Target, DNA polymerase III subunit epsilon from Bacillales (possibly a single domain): MNTNKDNNDVIFLTNPTERIMHPFYNKQIVFTGALSTMTRAEAAKKARACGGLMQGAVTKDTAFVILGHNRRGKSTKHLKAEQLIQLGHDIQIIAEDDFIWLISMQKEYIPSSLQ

Starting design, a 94-residue minibinder: MSKLSLEGLKELVKSLKLFSKIFFQMQKKFEKALEKLEKKLKKEGDKEGAKEVEELLDLFYEFTDKFDDLFTEHIMEKYEKELEEKEKEEEEKQ

In silico complex, binder last:
Amino acid sequence: MNTNKDNNDVIFLTNPTERIMHPFYNKQIVFTGALSTMTRAEAAKKARACGGLMQGAVTKDTAFVILGHNRRGKSTKHLKAEQLIQLGHDIQIIAEDDFIWLISMQKEYIPSSLQ
Amino acid sequence: MSKLSLEGLKELVKSLKLFSKIFFQMQKKFEKALEKLEKKLKKEGDKEGAKEVEELLDLFYEFTDKFDDLFTEHIMEKYEKELEEKEKEEEEKQ
């Protein structure tokens, strides 16, 4: 699995003939650092609206770690995510701007009959 | 299982949301104050003082990160989910 932070753009390629689930759907999401534009509670609500599952700790099952505004250095959660990525776990570390772009995406419809 | 009435739960969630916004603004002000102090100390040639302020900022960031985890990802989420469930139950009785 790709451990490079710059791979975020590849996740969101769409196919016009296929339905695409929001990238956060059923994904475990962890925030670290204060966001510049909204509270953590507001950010969590927006992520949940995209189907995201909010977690308080970075684990091997974490899909996204969202970096808020930091003046310098790496938070404990950021360092943990890098450690797990080095161990081969599929975790993507993305910046606040990428998070804002992702939550602005329109959620794909999935009919309940499809299961 | 929640011990709160629907009205009690609404008031709790409302209070938690208000506190979250106030805390967010306090975080921003404290961060800016420390950043200004750090810049002033560097300008005055007080490298030791500037380093101490940088260490305080790092400690503050870790504190607020852990506080947000407990507050947002445990307490607020729990009671927001309970409120949504109780509101759904009331709608189903209609």

The target site was largely basic, with Arg40, Lys45, Arg48, Arg71, Arg72 and Lys77 surrounding a strand and loops that included Thr32 to Thr39 and Met54 to Gly56. The binder's second helix faced it with a row of acidic side chains, while its first helix reached Met38, Thr39, Glu42 and Arg71 of the target. All structures and outcomes described here were computed, and none was measured.

## Variant 1

Asp65 to Ser with Asp68 to Glu was evaluated for binding, and the prediction was unfavorable. Both aspartates had formed salt bridges with the target's Arg40, and Asp65 had also hydrogen-bonded to Thr32 and the Gly33 backbone. Serine cannot form a salt bridge, but the variant's placement was too uncertain to establish new contacts.

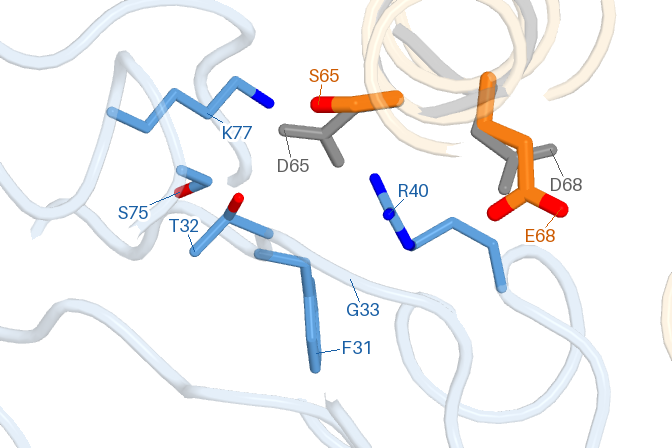
Asp65 to Ser and Asp68 to Glu on the earlier pose, with old side chains gray, new ones orange, and target residues including Thr32 and Arg40 blue. Each close-up shows one of several predicted models, with close polar atoms joined by dashes; the discussion ignores those that don't recur across predictions.

## Variant 2

With Tyr61 to Asp, Asp65 to Trp and Glu80 to Trp, predicted binding went down. Tyr61 had rested against the target's Arg71, while Glu80 had only grazed Arg48. No reliable pose emerged, though a bulky indole seemed a poor replacement for Asp65 in its polar surroundings.

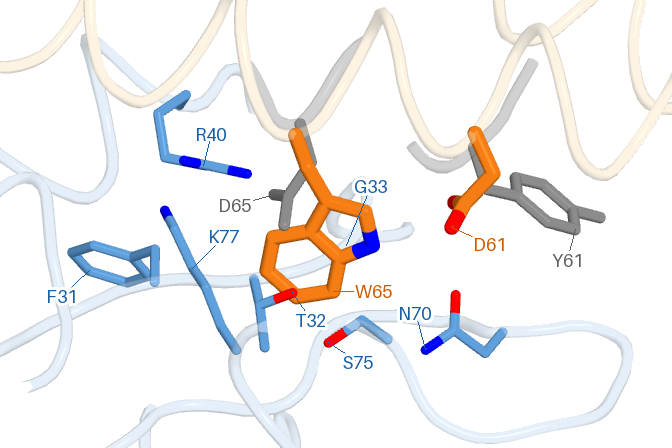
Asp65 to Trp and Tyr61 to Asp on the earlier pose, near target Thr32, Arg40 and Asn70.

## Variant 3

Glu62 to Lys and Glu77 to Met probably left the binder holding the target less tightly. Glu62 had hydrogen-bonded to both the side chain and backbone of the target's Thr76, whereas Glu77 had scarcely met Arg48 and Met54. The new contacts were unresolved, but a lysine side chain cannot accept hydrogen bonds as glutamate does.

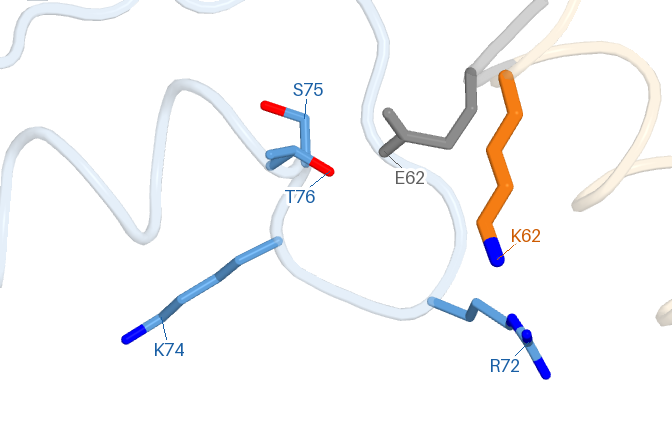
Glu62 to Lys near target Ser75 and Thr76.

## Variant 4

With Lys28 to Glu, Asp69 to Glu and Glu77 to Tyr, predicted affinity sank below the best design so far. Lys28 had only brushed the target's Ser36, but Asp69 had bridged Arg40 and Lys77 while packing against Gly56. Glutamate kept that charge, so its extra length may have mattered, although the pose was uncertain.

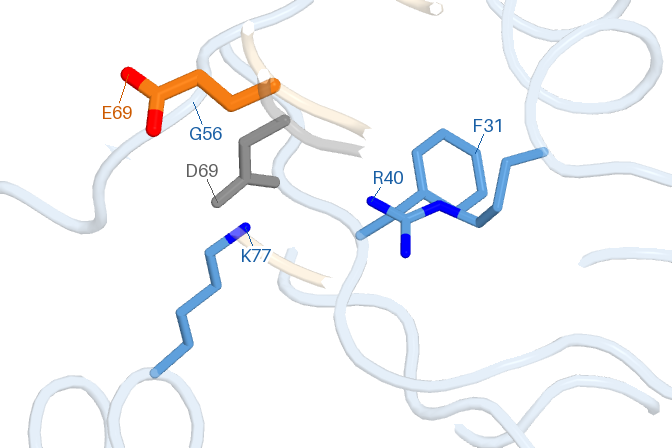
Asp69 to Glu near target Arg40, Gly56 and Lys77.

## Variant 5

The computed verdict on Lys17 to Glu, Phe24 to Lys and Asp69 to Thr was unfavorable. Lys17 had lain near the target's like-charged Lys45, and Phe24 against Met38 and Thr39. Any relief of repulsion may have been outweighed by losing the Asp69 salt bridges, but the complex could not be modelled reliably.

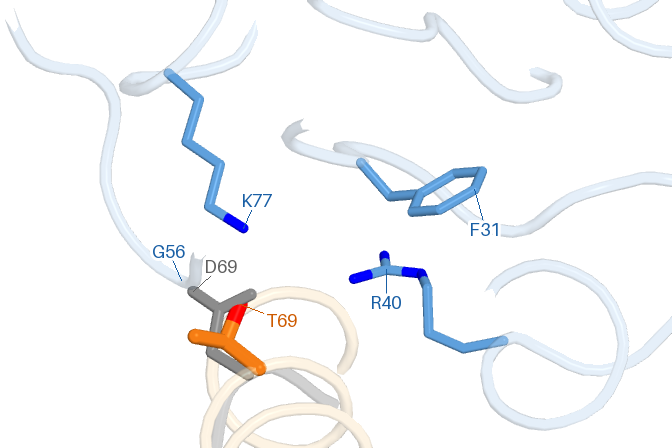
Asp69 to Thr on the earlier pose, near target Arg40 and Lys77.

## Variant 6

Modelled binding fell with Asp58 to Thr, Glu62 to Arg and Asp68 to Asn. These removed the charges that had paired Asp58 with the target's Arg72 and Asp68 with Arg40, and put a cation in place of Thr76's partner. No dependable pose resulted, plausibly because the helix no longer complemented the basic site as well.

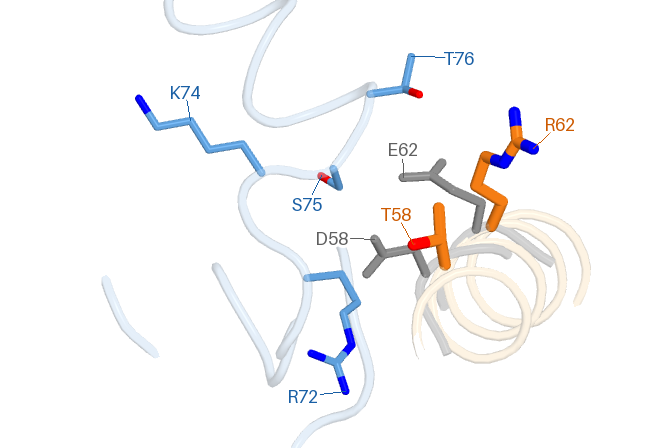
Glu62 to Arg and Asp58 to Thr near target Arg72 and Thr76.

## Variant 7

Phe24 to Ala, Asp65 to Glu and Asp69 to Glu were predicted to loosen binding, and the placement was unclear. Both acids facing the target's Arg40 kept their charge, suggesting that reach also counted. However, alanine removed the ring that had lain against Met38 and Thr39, which could also explain the loss.

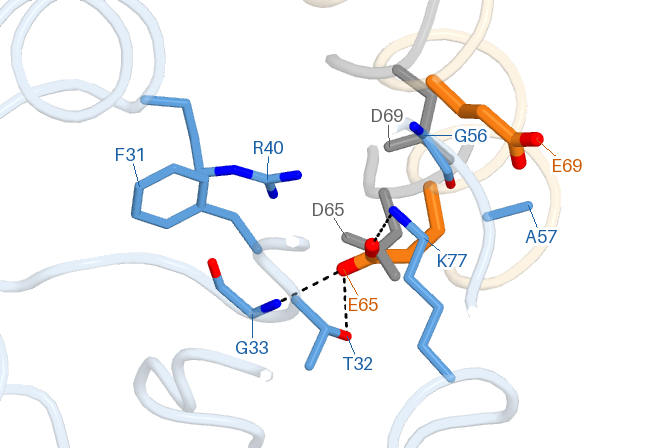
Asp65 to Glu and Asp69 to Glu near target Thr32, Arg40 and Lys77.

## Variant 8

Phe24 to Asn, Glu62 to Trp and Glu73 to Phe probably lowered affinity relative to the best design so far. Aromatic rings replaced the acids that had bonded to the target's Thr76 and Arg40, and a small amide replaced the ring beside Thr39. Without a trustworthy pose, these effects could not be separated.

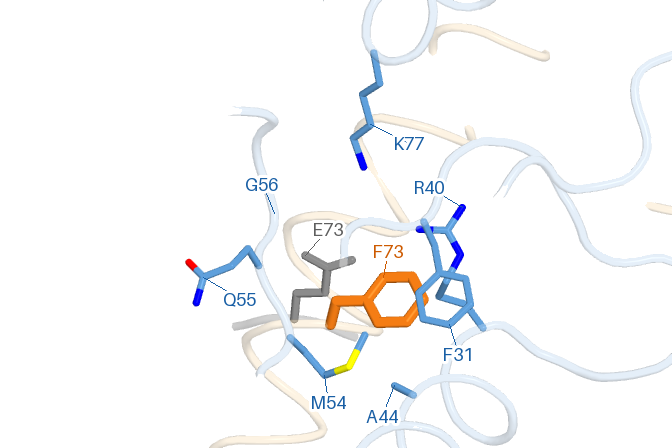
Glu73 to Phe on the earlier pose, near target Arg40, Ala44 and Met54.

## Variant 9

Glu55 to Tyr, Glu62 to Leu and Thr72 to Tyr were assessed together, and the prediction was unfavorable. Glu55 had made no lasting contact, whereas Thr72 had nestled against the target's Arg40 and Ala41. Tyrosine may have crowded that spot, and leucine could not reproduce the Thr76 hydrogen bonds, but the new arrangement remained undetermined.

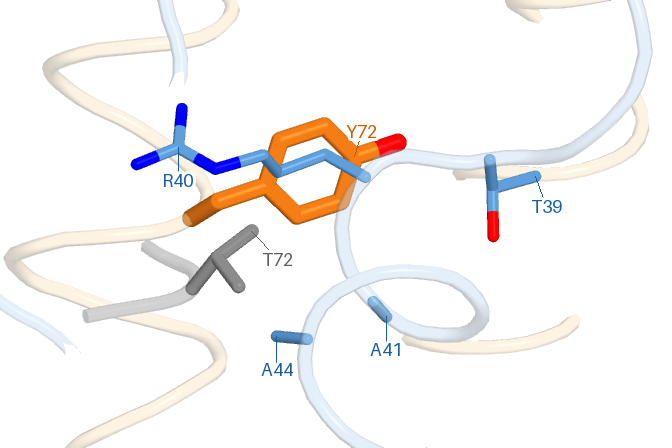
Thr72 to Tyr near target Arg40 and Ala41.

## Variant 10

Predicted binding dropped with Asp65 to Asn and Thr72 to Met, which gave no settled pose. Asparagine resembled aspartate in shape but lacked the charge for the target's Arg40. The longer methionine beside Ala41 may also have contributed.

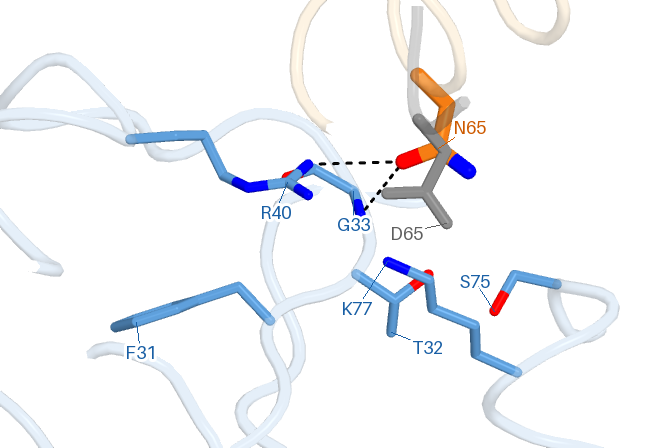
Asp65 to Asn near target Thr32, Gly33 and Arg40.

## Variant 11

Lys28 to Ser and Glu73 to Met probably weakened the binder's hold. Lys28 had been peripheral, and methionine gave up the salt bridge from Glu73 to the target's Arg40. The pose was too doubtful to show whether anything replaced it, leaving the cause open.

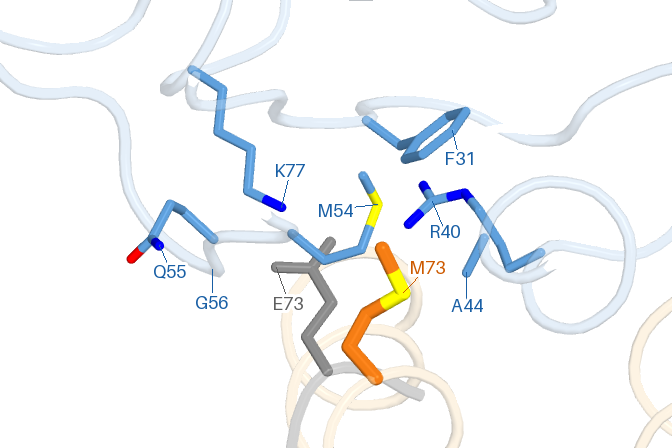
Glu73 to Met near target Arg40, Ala44 and Met54.

## Variant 12

With Leu57 to Thr, Asp65 to Asn and Glu73 to Gln, expected affinity fell below the best design so far. Leu57 had lacked a consistent partner, while the amides neutralized two acids paired with the target's Arg40. The new contacts were unknown, but this repeated loss with Asn65 was consistent with a need for charge there.

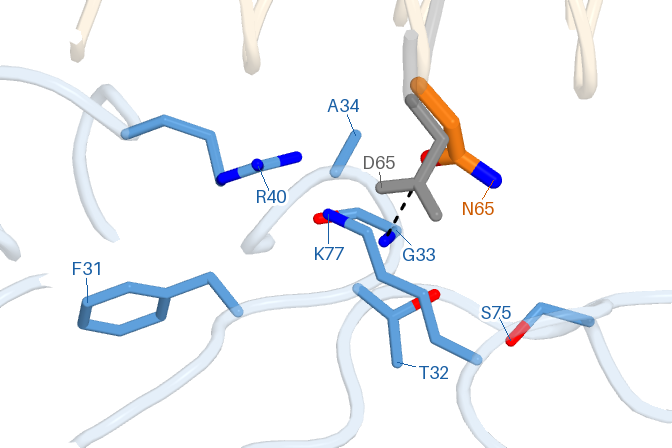
Asp65 to Asn near target Thr32, Ala34 and Arg40.

## Variant 13

The prediction for Gln27 to His, Glu54 to Asp and Asp69 to His was unfavorable, with no well-defined complex. Gln27 had skimmed the target's Ala34, and Glu54 had packed and hydrogen-bonded against Arg72. Histidine, larger and mostly neutral, was unlikely to replace Asp69 between Arg40 and Lys77.

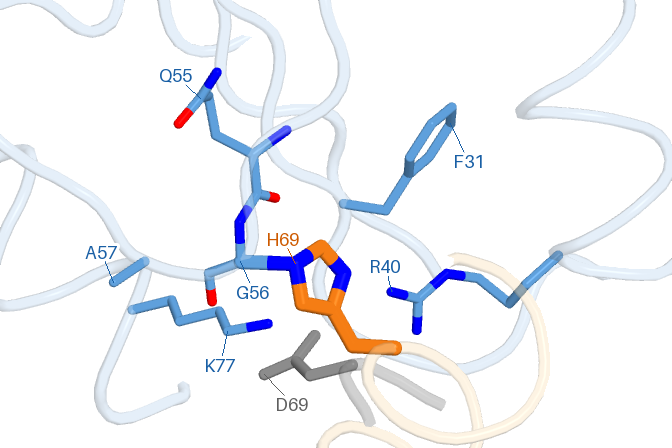
Asp69 to His near target Arg40, Gly56 and Lys77.

## Variant 14

Computed binding declined with Phe24 to Ile and Glu31 to Phe. Glu31 had held no stable contact, and isoleucine kept a hydrophobic side chain at the position facing the target's Met38 and Thr39. The placement was unreliable, and the contacts did not explain the result.

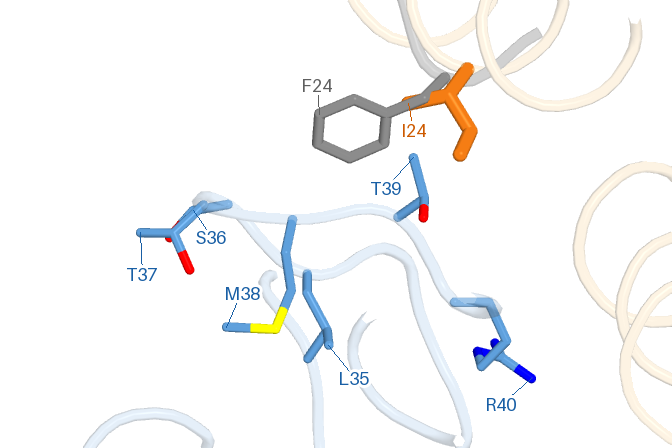
Phe24 to Ile on the earlier pose, near target Met38 and Thr39.

## Variant 15

Phe24 to Leu and Asp65 to Trp likely left binding weaker, and the model did not settle on a pose. Leucine was the milder change. Tryptophan again removed the carboxylate that had linked the target's Thr32, Gly33 and Arg40, making it the more plausible cause.

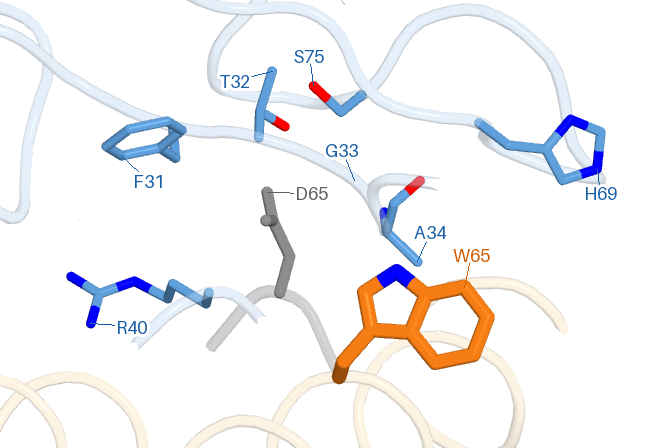
Asp65 to Trp near target Thr32, Gly33 and Arg40.

## Variant 16

With Glu31 to Gln, Glu35 to Gln and Asp65 to Lys, predicted affinity sank far below the best design so far. Glu35 had formed a salt bridge with the target's Arg71. Although the pose was unresolved, removing three acids and introducing a cation near Arg40 and Lys77 plausibly accounted for the large loss.

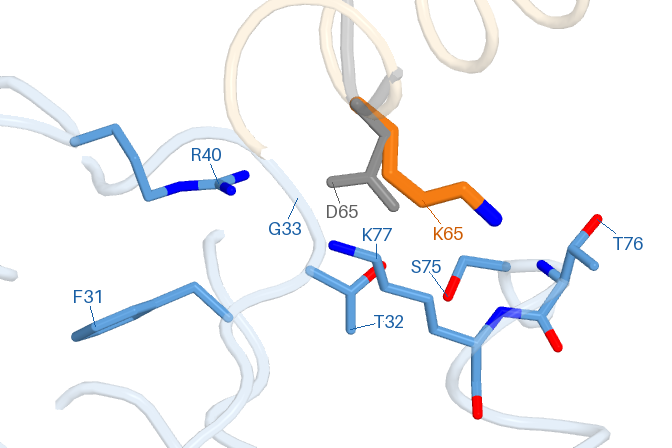
Asp65 to Lys on the earlier pose, near target Arg40 and Lys77.

## Variant 17

Ser20 to Arg, Phe24 to Leu and Glu77 to Asn received an unfavorable prediction. Ser20 had lightly touched the target's Thr39 and Ala41, where arginine may have been too large. The other positions had faced Met38 and Thr39, and Arg48 and Met54, respectively, but no credible pose showed what became of those contacts.

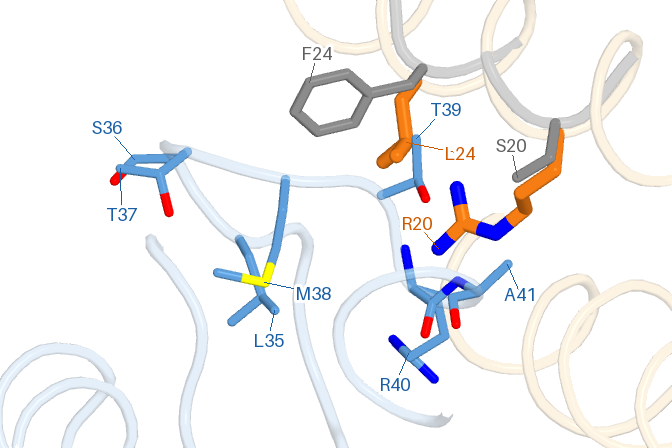
Phe24 to Leu and Ser20 to Arg on the earlier pose, near target Met38, Thr39 and Ala41.

## Variant 18

With Lys21 to Arg and Glu77 to Gln, predicted binding went up. Where Glu77 had been marginal, Gln77 hydrogen-bonded to the target's Arg48 and Ala41 backbone and packed against Lys45. Its amide could donate to a backbone carbonyl, unlike glutamate, and reached farther than asparagine.

The binder's Glu73 also gained a backbone hydrogen bond with Arg48. Arg21 did not keep the salt bridge that Lys21 had made with the target's Glu42, and Phe24 lost contact with Met38. Gln77 thus seemed the likelier contributor, although it was not tested alone. Both substitutions were carried forward.

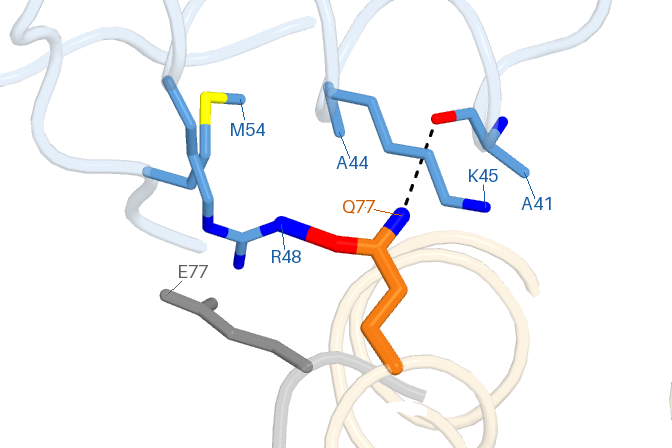
Glu77 to Gln near target Ala41, Lys45 and Arg48.

## Variant 19

Phe24 to Gln, Lys66 to Asn and Glu73 to Leu were predicted to bind the target far more tightly than the best design so far. Gln24 kept the packing against the target's Thr39 and added hydrogen bonds to the backbone of Leu35 and Met38. Its length and amide may explain this fit, since no earlier replacement there had offered both.

Leu73 exchanged the Glu73 contacts with the target's Arg40, Ala44 and Arg48 for packing against Met54. Phenylalanine and methionine had appeared here in weaker variants, so hydrophobicity alone did not guarantee a gain. Position 66 had no persistent contact before or after, although it shed a positive charge.

The pose also shifted. The binder's Arg21 paired with Glu42, Ser20 packed against Thr39, and Lys17 came near the like-charged Lys45. Meanwhile, Thr72 left the target's Arg40, and Gln77 left Ala41 and Lys45. All three substitutions were retained, and none could be credited individually.

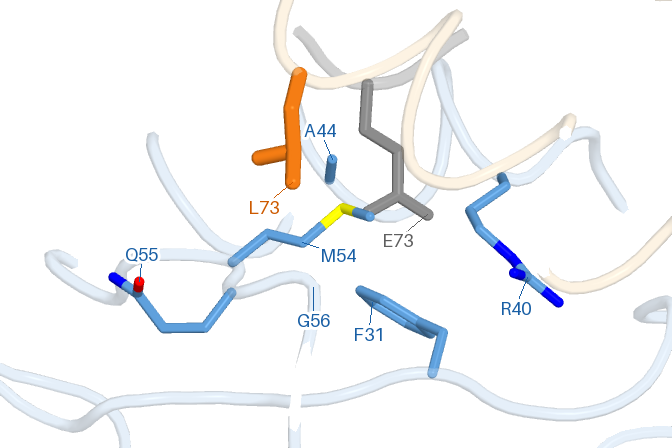
Glu73 to Leu near target Arg40, Ala44 and Met54.

## Final design

Variant 19 was the overall best, with a confidently modelled interface and far better predicted binding than the start. It carried Lys21 to Arg, Phe24 to Gln, Lys66 to Asn, Glu73 to Leu and Glu77 to Gln.

Final sequence: MSKLSLEGLKELVKSLKLFSRIFQQMQKKFEKALEKLEKKLKKEGDKEGAKEVEELLDLFYEFTDNFDDLFTLHIMQKYEKELEEKEKEEEEKQ

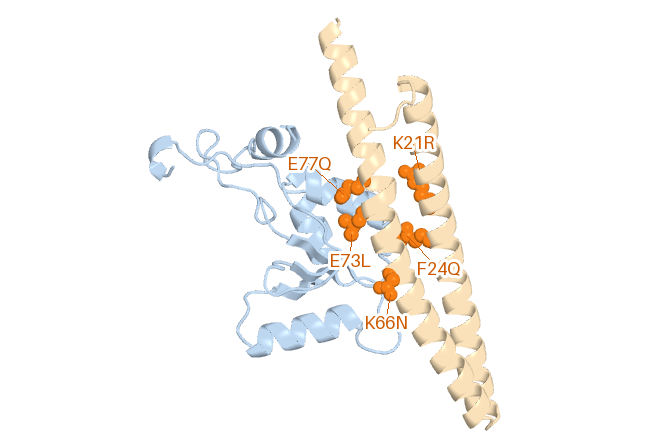
The final complex, with the target pale blue, the binder pale orange and side chains differing from the start as orange spheres.

## What the predictions favored

The predictions favored an acidic core on the binder's second helix: Asp65 for the target's Thr32, Gly33, Arg40 and Lys77, Asp69 for Arg40 and Lys77, and Glu62 for Thr76. Keeping Asp68 against Arg40 and a compact Thr72 against Ala41 and Met54 was also favored. Every variant altering one of these positions fared worse, though always alongside other substitutions.

Around that core, the best model used glutamine at position 24 for the target's loop backbone, leucine at 73 for Met54, and arginine at 21 for Glu42. The binder's Glu38 and Glu84 added salt bridges with Arg72 and Arg48. Glutamine at 77 accompanied a predicted gain, but its contacts depended on the pose.

The predictions argued against neutralizing, reversing or lengthening the central aspartates, placing cations or hydrophobic residues at position 62, and putting bulky side chains at positions 65 and 72.